Researcher: The target is an acyltransferase family protein from Pseudomonadota: MIRKNPSGDLPLIAESAYVDKTAIICGKVVIGEFSSIAHRSIVHGPCTVGNRVFIGFNSVLFNCVVGDGCVVRHNSVVDGRDLPEAFYVPSTTRIGPNTDLSQYPPVSVSASEFSEDVARTNVDLVRGYKALQNEF

The starting binder is this nanobody: QVQLVESGGGLVRPGGSLRLSCAASGSISDFLYMGWYRQAPGKQRELVARITAVDMTRYADSVKGRFTISRDNAKNAVYLQMNSLKPEDTAVYYCNAKAFSGTSEQYWGQGTQVTVSS

The two are predicted to dock like this:
């Protein structure tokens, strides 16, 4: 569900992005190309989600800039803290305003490959889910 | 192809001000973000300021409180107001933009020199 905030701001979402119908995108939000906002996720503005980003199931973004190629795994919260490009957030993780990001290892080759794999998969997911939407 | 053209650089005394402009040949609403990087001789290019399509702004710690980034969709331009300039702000300043495109294309201007000296 894509909706305005009380001030009337509406999300800007790239056509190639996947936003599941059970996700909530509200207010001052921009979502870049080939990004995926998965089932039951919430992105409440102000948020800038870069290109080729994966936001996993039941995850929440608020007041953050998420760099290109980031992966936010399931049941995680990113609140008031920017993520650098290609950053990997494990499942069930809380990233808040004062979280020390250095406690997470520098991006490895494996983490970069995962981000690229998610980006490649987004085209197929967008195509598949858009076809299902047309059936309903 | 999008072109970015910077202007407004120059020589200024410490404590002075300059306003940089970056004009884009395409609509700036087509970019995920636009910003300013700088590169001093012998140093790597570093982010100075960035503004997103929804007007979220970010600044390097070294310029926070002194520099202000803004954009004007009607003039298709992004600005950097630089106040309280210091000699360490001397660098070539580059306009940068990241598009919505499927290839995540980045665009760079040719740069404008800012020199802060007595």
């Amino acid at each position: 569900m894509i909706r305005k905030n009380p001030s009337g701001d509406l999300p800007l979402i790239a056509e190639s992005a996947y936003v599941d119908k059970t996700a909530i995108i509200c207010g001052k939000v921009v979502i870049g190309e080939f990004s995926s906002i998965a089932h039951r996720s919430i992105v409440h503005g102000p948020c800038t989600v870069g290109n080729r980003v994966f936001i996993g199931f039941n995850s929440v973004l608020f007041n953050c800039v998420v760099g290109d190629g980031c992966v936010v795994r399931h049941n995680s919260v990113v609140d008031g803290r920017d993520l650098p490009e290609a950053f990997y957030v494990p499942s069930t993780t809380r990233i808040g305003p004062n979280t020390d990001l250095s406690q997470y290892p520098p991006v490895s080759v494996s983490a970069s490959e995962f981000s690229e794999d998610v980006a490649r998969t987004n085209v197929d997911l967008v195509r598949g889910y858009k076809a299902l939407q047309n059936e309903f | 192809q999008v072109q970015l053209v910077e202007s407004g650089g120059g020589l200024v005394r410490p404590g002075g001000s300059l306003r940089l402009s970056c004009a884009a040949s395409g609509s700036i609403s087509d970019f995920l973000y636009m910003g300013w990087y700088r590169q001093a001789p012998g140093k790597q290019r570093e982010l100075v300021a960035r503004i997103t399509a929804v007007d979220m702004t970010r600044y390097a710690d070294s310029v926070k409180g002194r520099f202000t980034i803004s954009r004007d969709n009607a003039k298709n331009a992004v600005y950097l107001q630089m106040n309280s300039l210091k000699p360490e702000d001397t660098a070539v300043y580059y306009c940068n933009a990241k598009a919505f495109s499927g290839t995540s294309e980045q665009y760079w201007g040719q740069g404008t020199q800012v020199t802060v000296s007595s």

Where do they meet?

Modeller: On target strands around V30, T48 and V65, and the adjoining loops. With each chain numbered sequentially, the binder's CDR1 contributes L32, CDR2 covers the strands with T52, V54 and M56, and CDR3 reaches target N51 and D68. All structures and binding effects here are computed and would need testing in the laboratory.

Researcher: What does L32F+G102K+S104Q do in the first round?

Modeller: It scores far below the starting design, which remains the parent sequence. Binder L32 originally rests against target V30, G32 and G50, while binder G102 and S104 only graze the surface. The variant cannot be placed reliably, and no single replacement can be blamed.

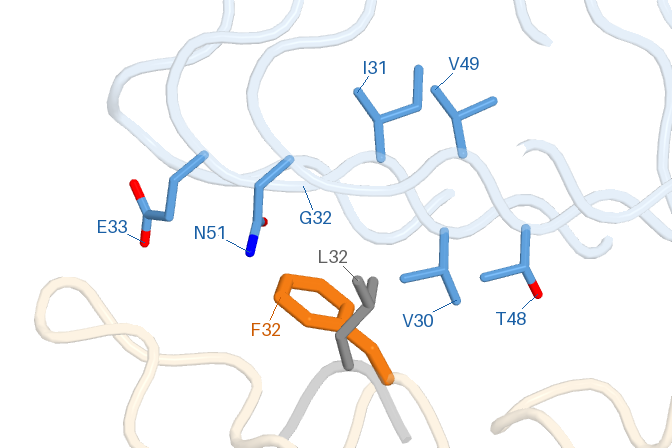
L32F, with the old side chain gray, the new one orange, and target residues including V30 and G32 blue. Dashes in these pictures mark polar contacts in a single prediction; the text goes by what most predictions agree on, which may be fewer bonds.

Researcher: And G102D?

Modeller: Predicted affinity is much higher, and this becomes the parent sequence. Where glycine hardly makes contact, aspartate lies against target F34 and forms a backbone hydrogen bond with target R52. Binder S101 and S104 gain hydrogen bonds to target N51 and R52 respectively, and binder Y33 meets target T48. Replacing a flexible glycine may settle the whole loop.

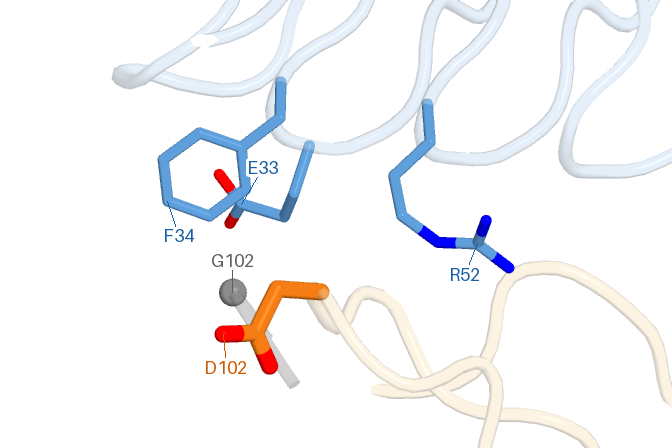
G102D beside target E33, F34 and R52.

Researcher: What about S104G?

Modeller: It is computed to be unfavorable, so serine stays. Serine hydrogen-bonds to target R52 and D68, whereas glycine only brushes target N51 and D68. The missing hydroxyl and added flexibility probably both matter.

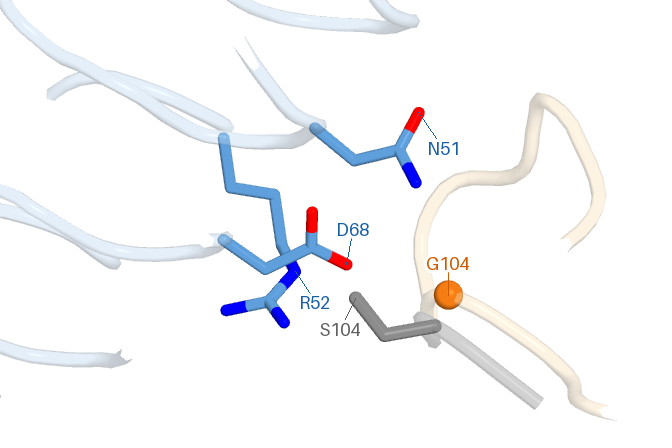
S104G with target N51, R52 and D68.

Researcher: How does L32E fare?

Modeller: Predicted affinity is far lower. Leucine contacts target V30 and G50, but with glutamate no dependable binding position emerges. A charge is plausibly costly on this largely nonpolar patch.

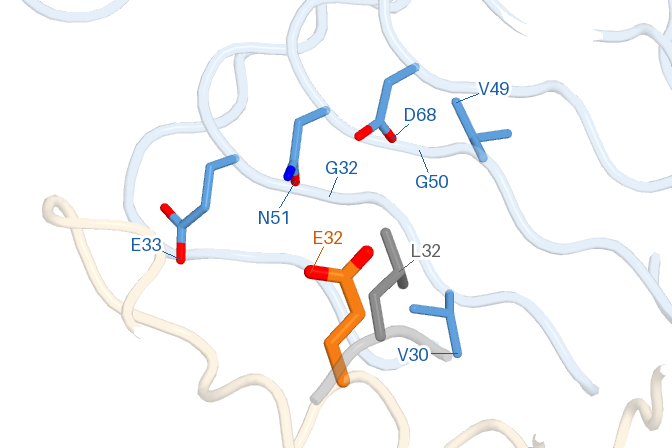
L32E near target V30, G50 and D68.

Researcher: What happens with T52Q+K98L+S104Y?

Modeller: It scores far below the parent sequence. Binder T52 and S104 normally hydrogen-bond to the target, the first to T48 and the second to R52 and D68, while binder K98 forms a salt bridge with target E85. The variant's placement is uncertain, and the three effects cannot be separated.

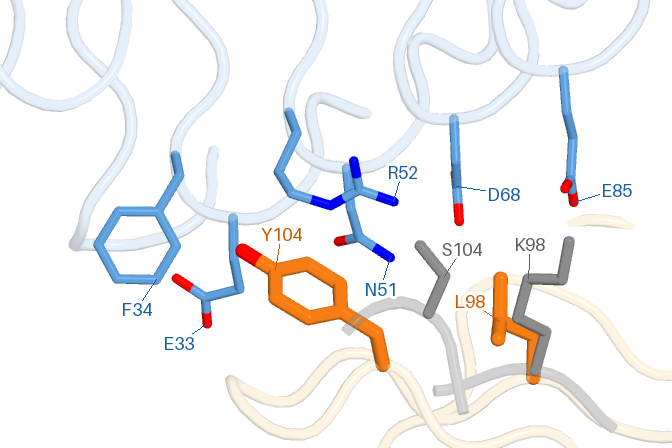
S104Y and K98L laid onto the earlier design's pose, near target R52, D68 and E85.

Researcher: And M56Q?

Modeller: Predicted affinity is essentially unchanged, so methionine stays. It fits against target P46, C47, T48, C64 and V65. Glutamine keeps much of that packing and adds hydrogen bonds to the target backbone at P46, T48 and C64, and to the T48 side chain. These may only repay the cost of stripping water from its amide.

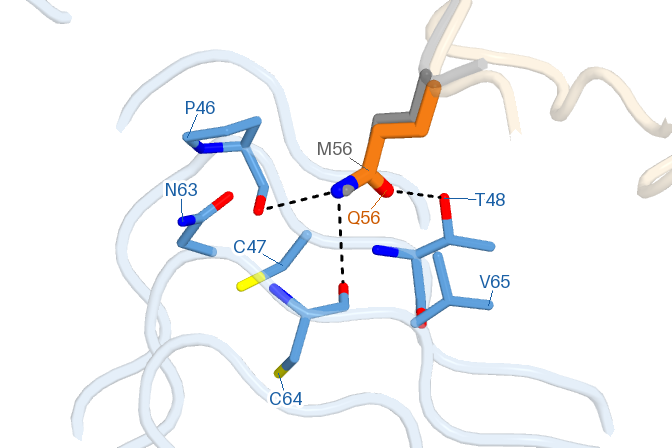
M56Q among target P46, T48, C64 and V65.

Researcher: What does R58Y do?

Modeller: That replacement is computed to be strongly unfavorable. Arginine forms a salt bridge with target D82, and the tyrosine variant has no well-defined complex. Either the lost positive charge or the bulky ring could be responsible.

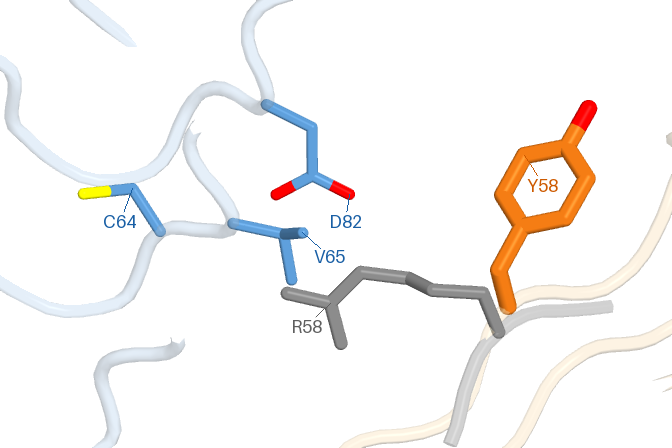
R58Y near target C64, V65 and D82.

Researcher: How about M56T?

Modeller: Predicted affinity is much lower. Threonine merely skims target K28 and P46, giving up methionine's broad packing, and target T48 loses its contact with binder Y33 and its hydrogen bond with binder T52. A short, branched side chain apparently cannot reach where methionine and glutamine do.

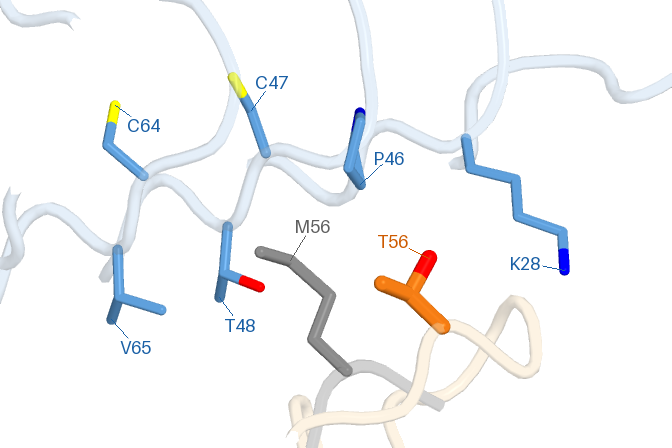
M56T with target K28, P46, T48 and V65.

Researcher: What comes of L32G+R50K+S104M?

Modeller: It scores far below the parent sequence, which still carries only G102D. The replacements remove leucine's nonpolar side chain and serine's hydrogen-bonding hydroxyl, and alter an arginine in faint contact with target V65 and D82. Without a trustworthy structure, their individual roles remain unclear.

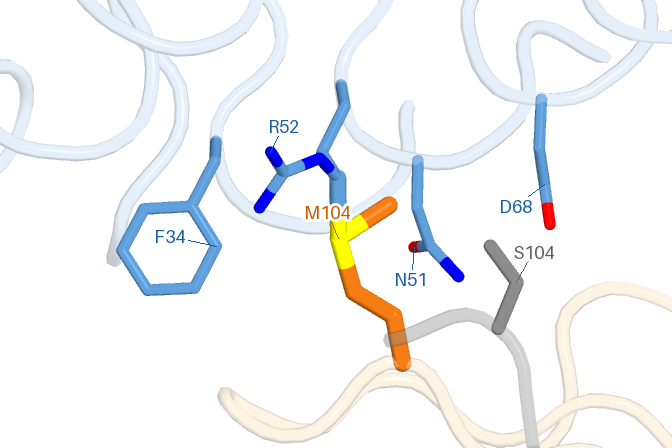
S104M beside target N51, R52 and D68.

Researcher: And Y33M+M56Q+F100R?

Modeller: This round is computed to be favorable, and all three enter the parent sequence. Binder Q56 again hydrogen-bonds to the target backbone. Binder M33 loosens the contact tyrosine has with target T48, and binder R100 keeps target G32 but gives up V30 and E33. Binder L32 also loses target V30. Since M56Q alone is neutral, the contacts do not readily explain the gain.

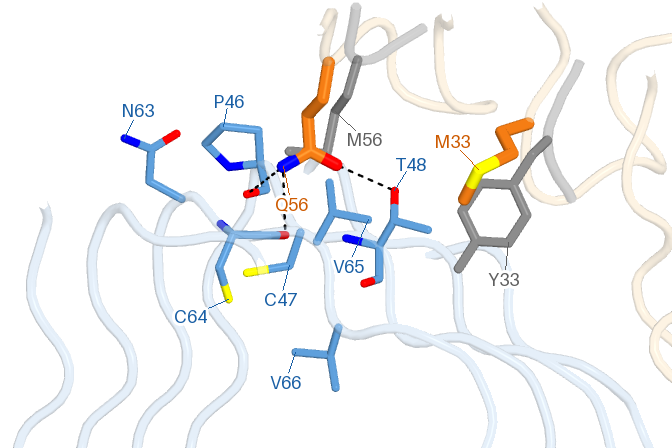
M56Q and Y33M with target P46, T48, C64 and V65.

Researcher: What does L32Y do?

Modeller: Predicted affinity is lower, so leucine stays. Tyrosine keeps the contact with target G50, adds T48 and hydrogen-bonds to D68, but binder K98 loses its salt bridge to that same aspartate. The new bond may displace a more valuable one.

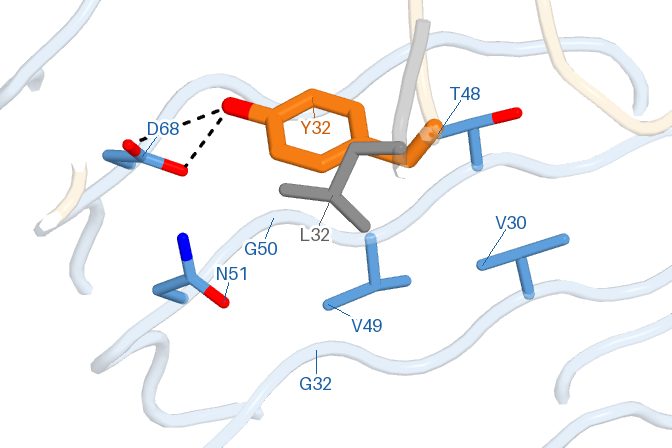
L32Y near target T48, G50 and D68.

Researcher: And R100S?

Modeller: It scores level with the parent sequence and is not kept. Arginine's packing against target G32 gives way to a hydrogen bond with the backbone of target E33, seemingly an even trade.

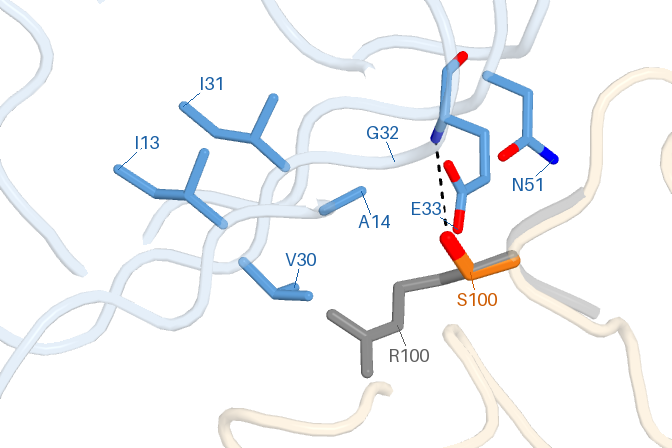
R100S with target A14, G32 and E33.

Researcher: What about D102A?

Modeller: It scores above the parent sequence and is carried forward. Alanine retains both the packing against target F34 and the backbone hydrogen bond to target R52. This suggests that the earlier gain comes from replacing glycine, and that the carboxylate is a burden, perhaps because target E33 is nearby.

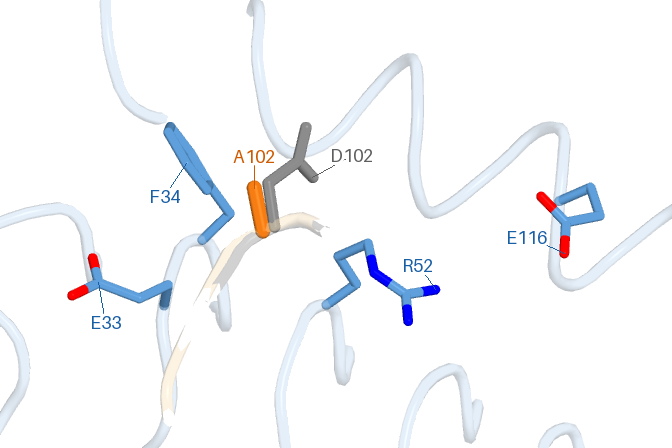
D102A beside target E33, F34 and R52.

Researcher: How does R58K+R100M+A102P compare?

Modeller: Predicted affinity is about the same, and the parent sequence stands. Binder R58 by now scarcely reaches target D82, and lysine makes no lasting contact. Methionine, like the arginine it replaces, lies against target A14 and G32. Proline touches target E33 and F34 but, lacking an amide hydrogen, loses the backbone bond to R52. Opposing effects could be cancelling.

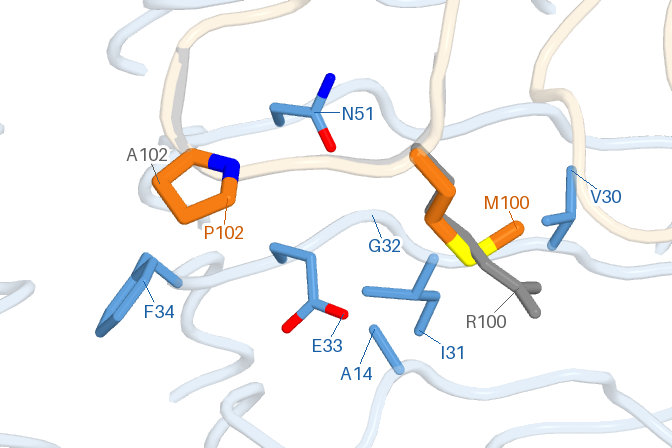
R100M and A102P with target A14, G32, E33 and F34.

Researcher: And E105K?

Modeller: It is computed to be neutral and is not adopted. Neither side chain holds a contact with the target, which probably explains why reversing the charge matters so little.

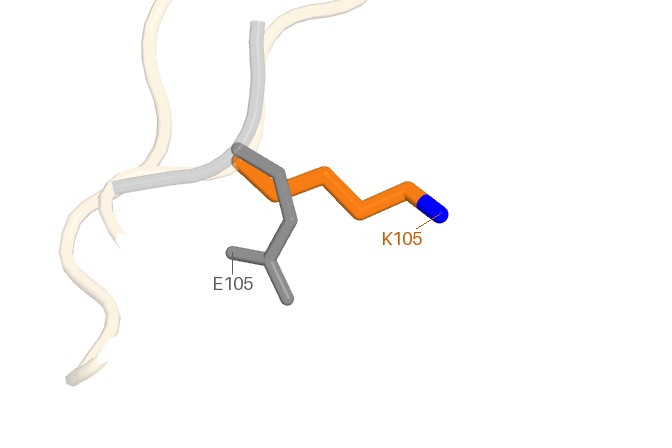
E105K, with no target residue close enough to draw.

Researcher: What does S101Y do?

Modeller: It scores far below the parent sequence. Serine's backbone hydrogen bond to target N51 disappears, and tyrosine only grazes target E33. Binder R100 and T52 also lose target G32 and V65 respectively, so the ring may be pushing the loop out of place.

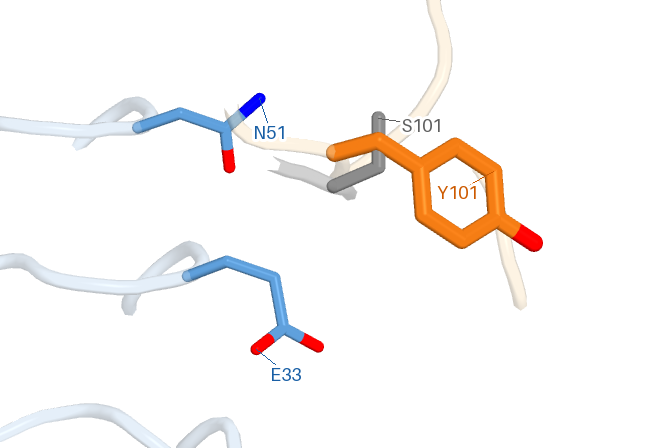
S101Y near target E33 and N51.

Researcher: Which design is best overall?

Modeller: The one carrying Y33M+M56Q+F100R+G102A, with a confidently modelled interface and predicted affinity far higher than at the start: QVQLVESGGGLVRPGGSLRLSCAASGSISDFLMMGWYRQAPGKQRELVARITAVDQTRYADSVKGRFTISRDNAKNAVYLQMNSLKPEDTAVYYCNAKARSATSEQYWGQGTQVTVSS

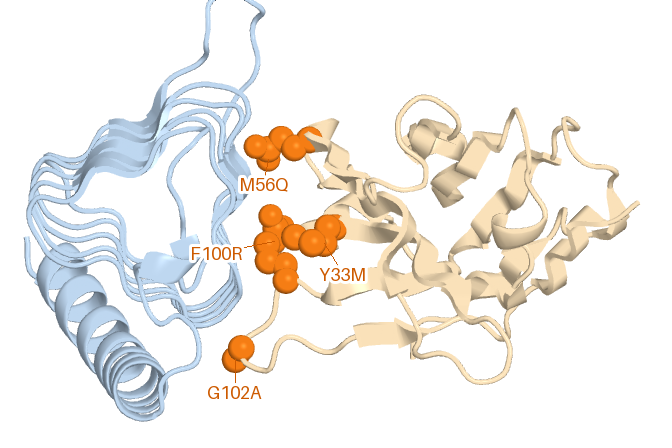
The final complex, with the target pale blue, the binder pale orange and side chains that differ from the start as orange spheres.

Researcher: What does this target want from a binder?

Modeller: The predictions favor a CDR3 that lies close to target N51 and R52, hydrogen-bonding through the backbone at binder A99, S101 and A102. Small side chains suit this stretch: serine at 101, alanine at 102 against target F34, and serine at 104 bonding to target N51, R52 and D68.

On the strands, they favor binder T52 bonded to target T48, binder V54 against target V30, and a long, unbranched methionine or glutamine at binder position 56. Leucine is the best residue tried at binder position 32. Binder K98 pairs with target D68 and E85, and binder R50 with target D82, while binder positions 100 and 105 tolerate change.

In the binder, the predictions argue against glycine at 102 or 104, threonine at 56, glutamate at 32, and tyrosine at 32, 58 or 101.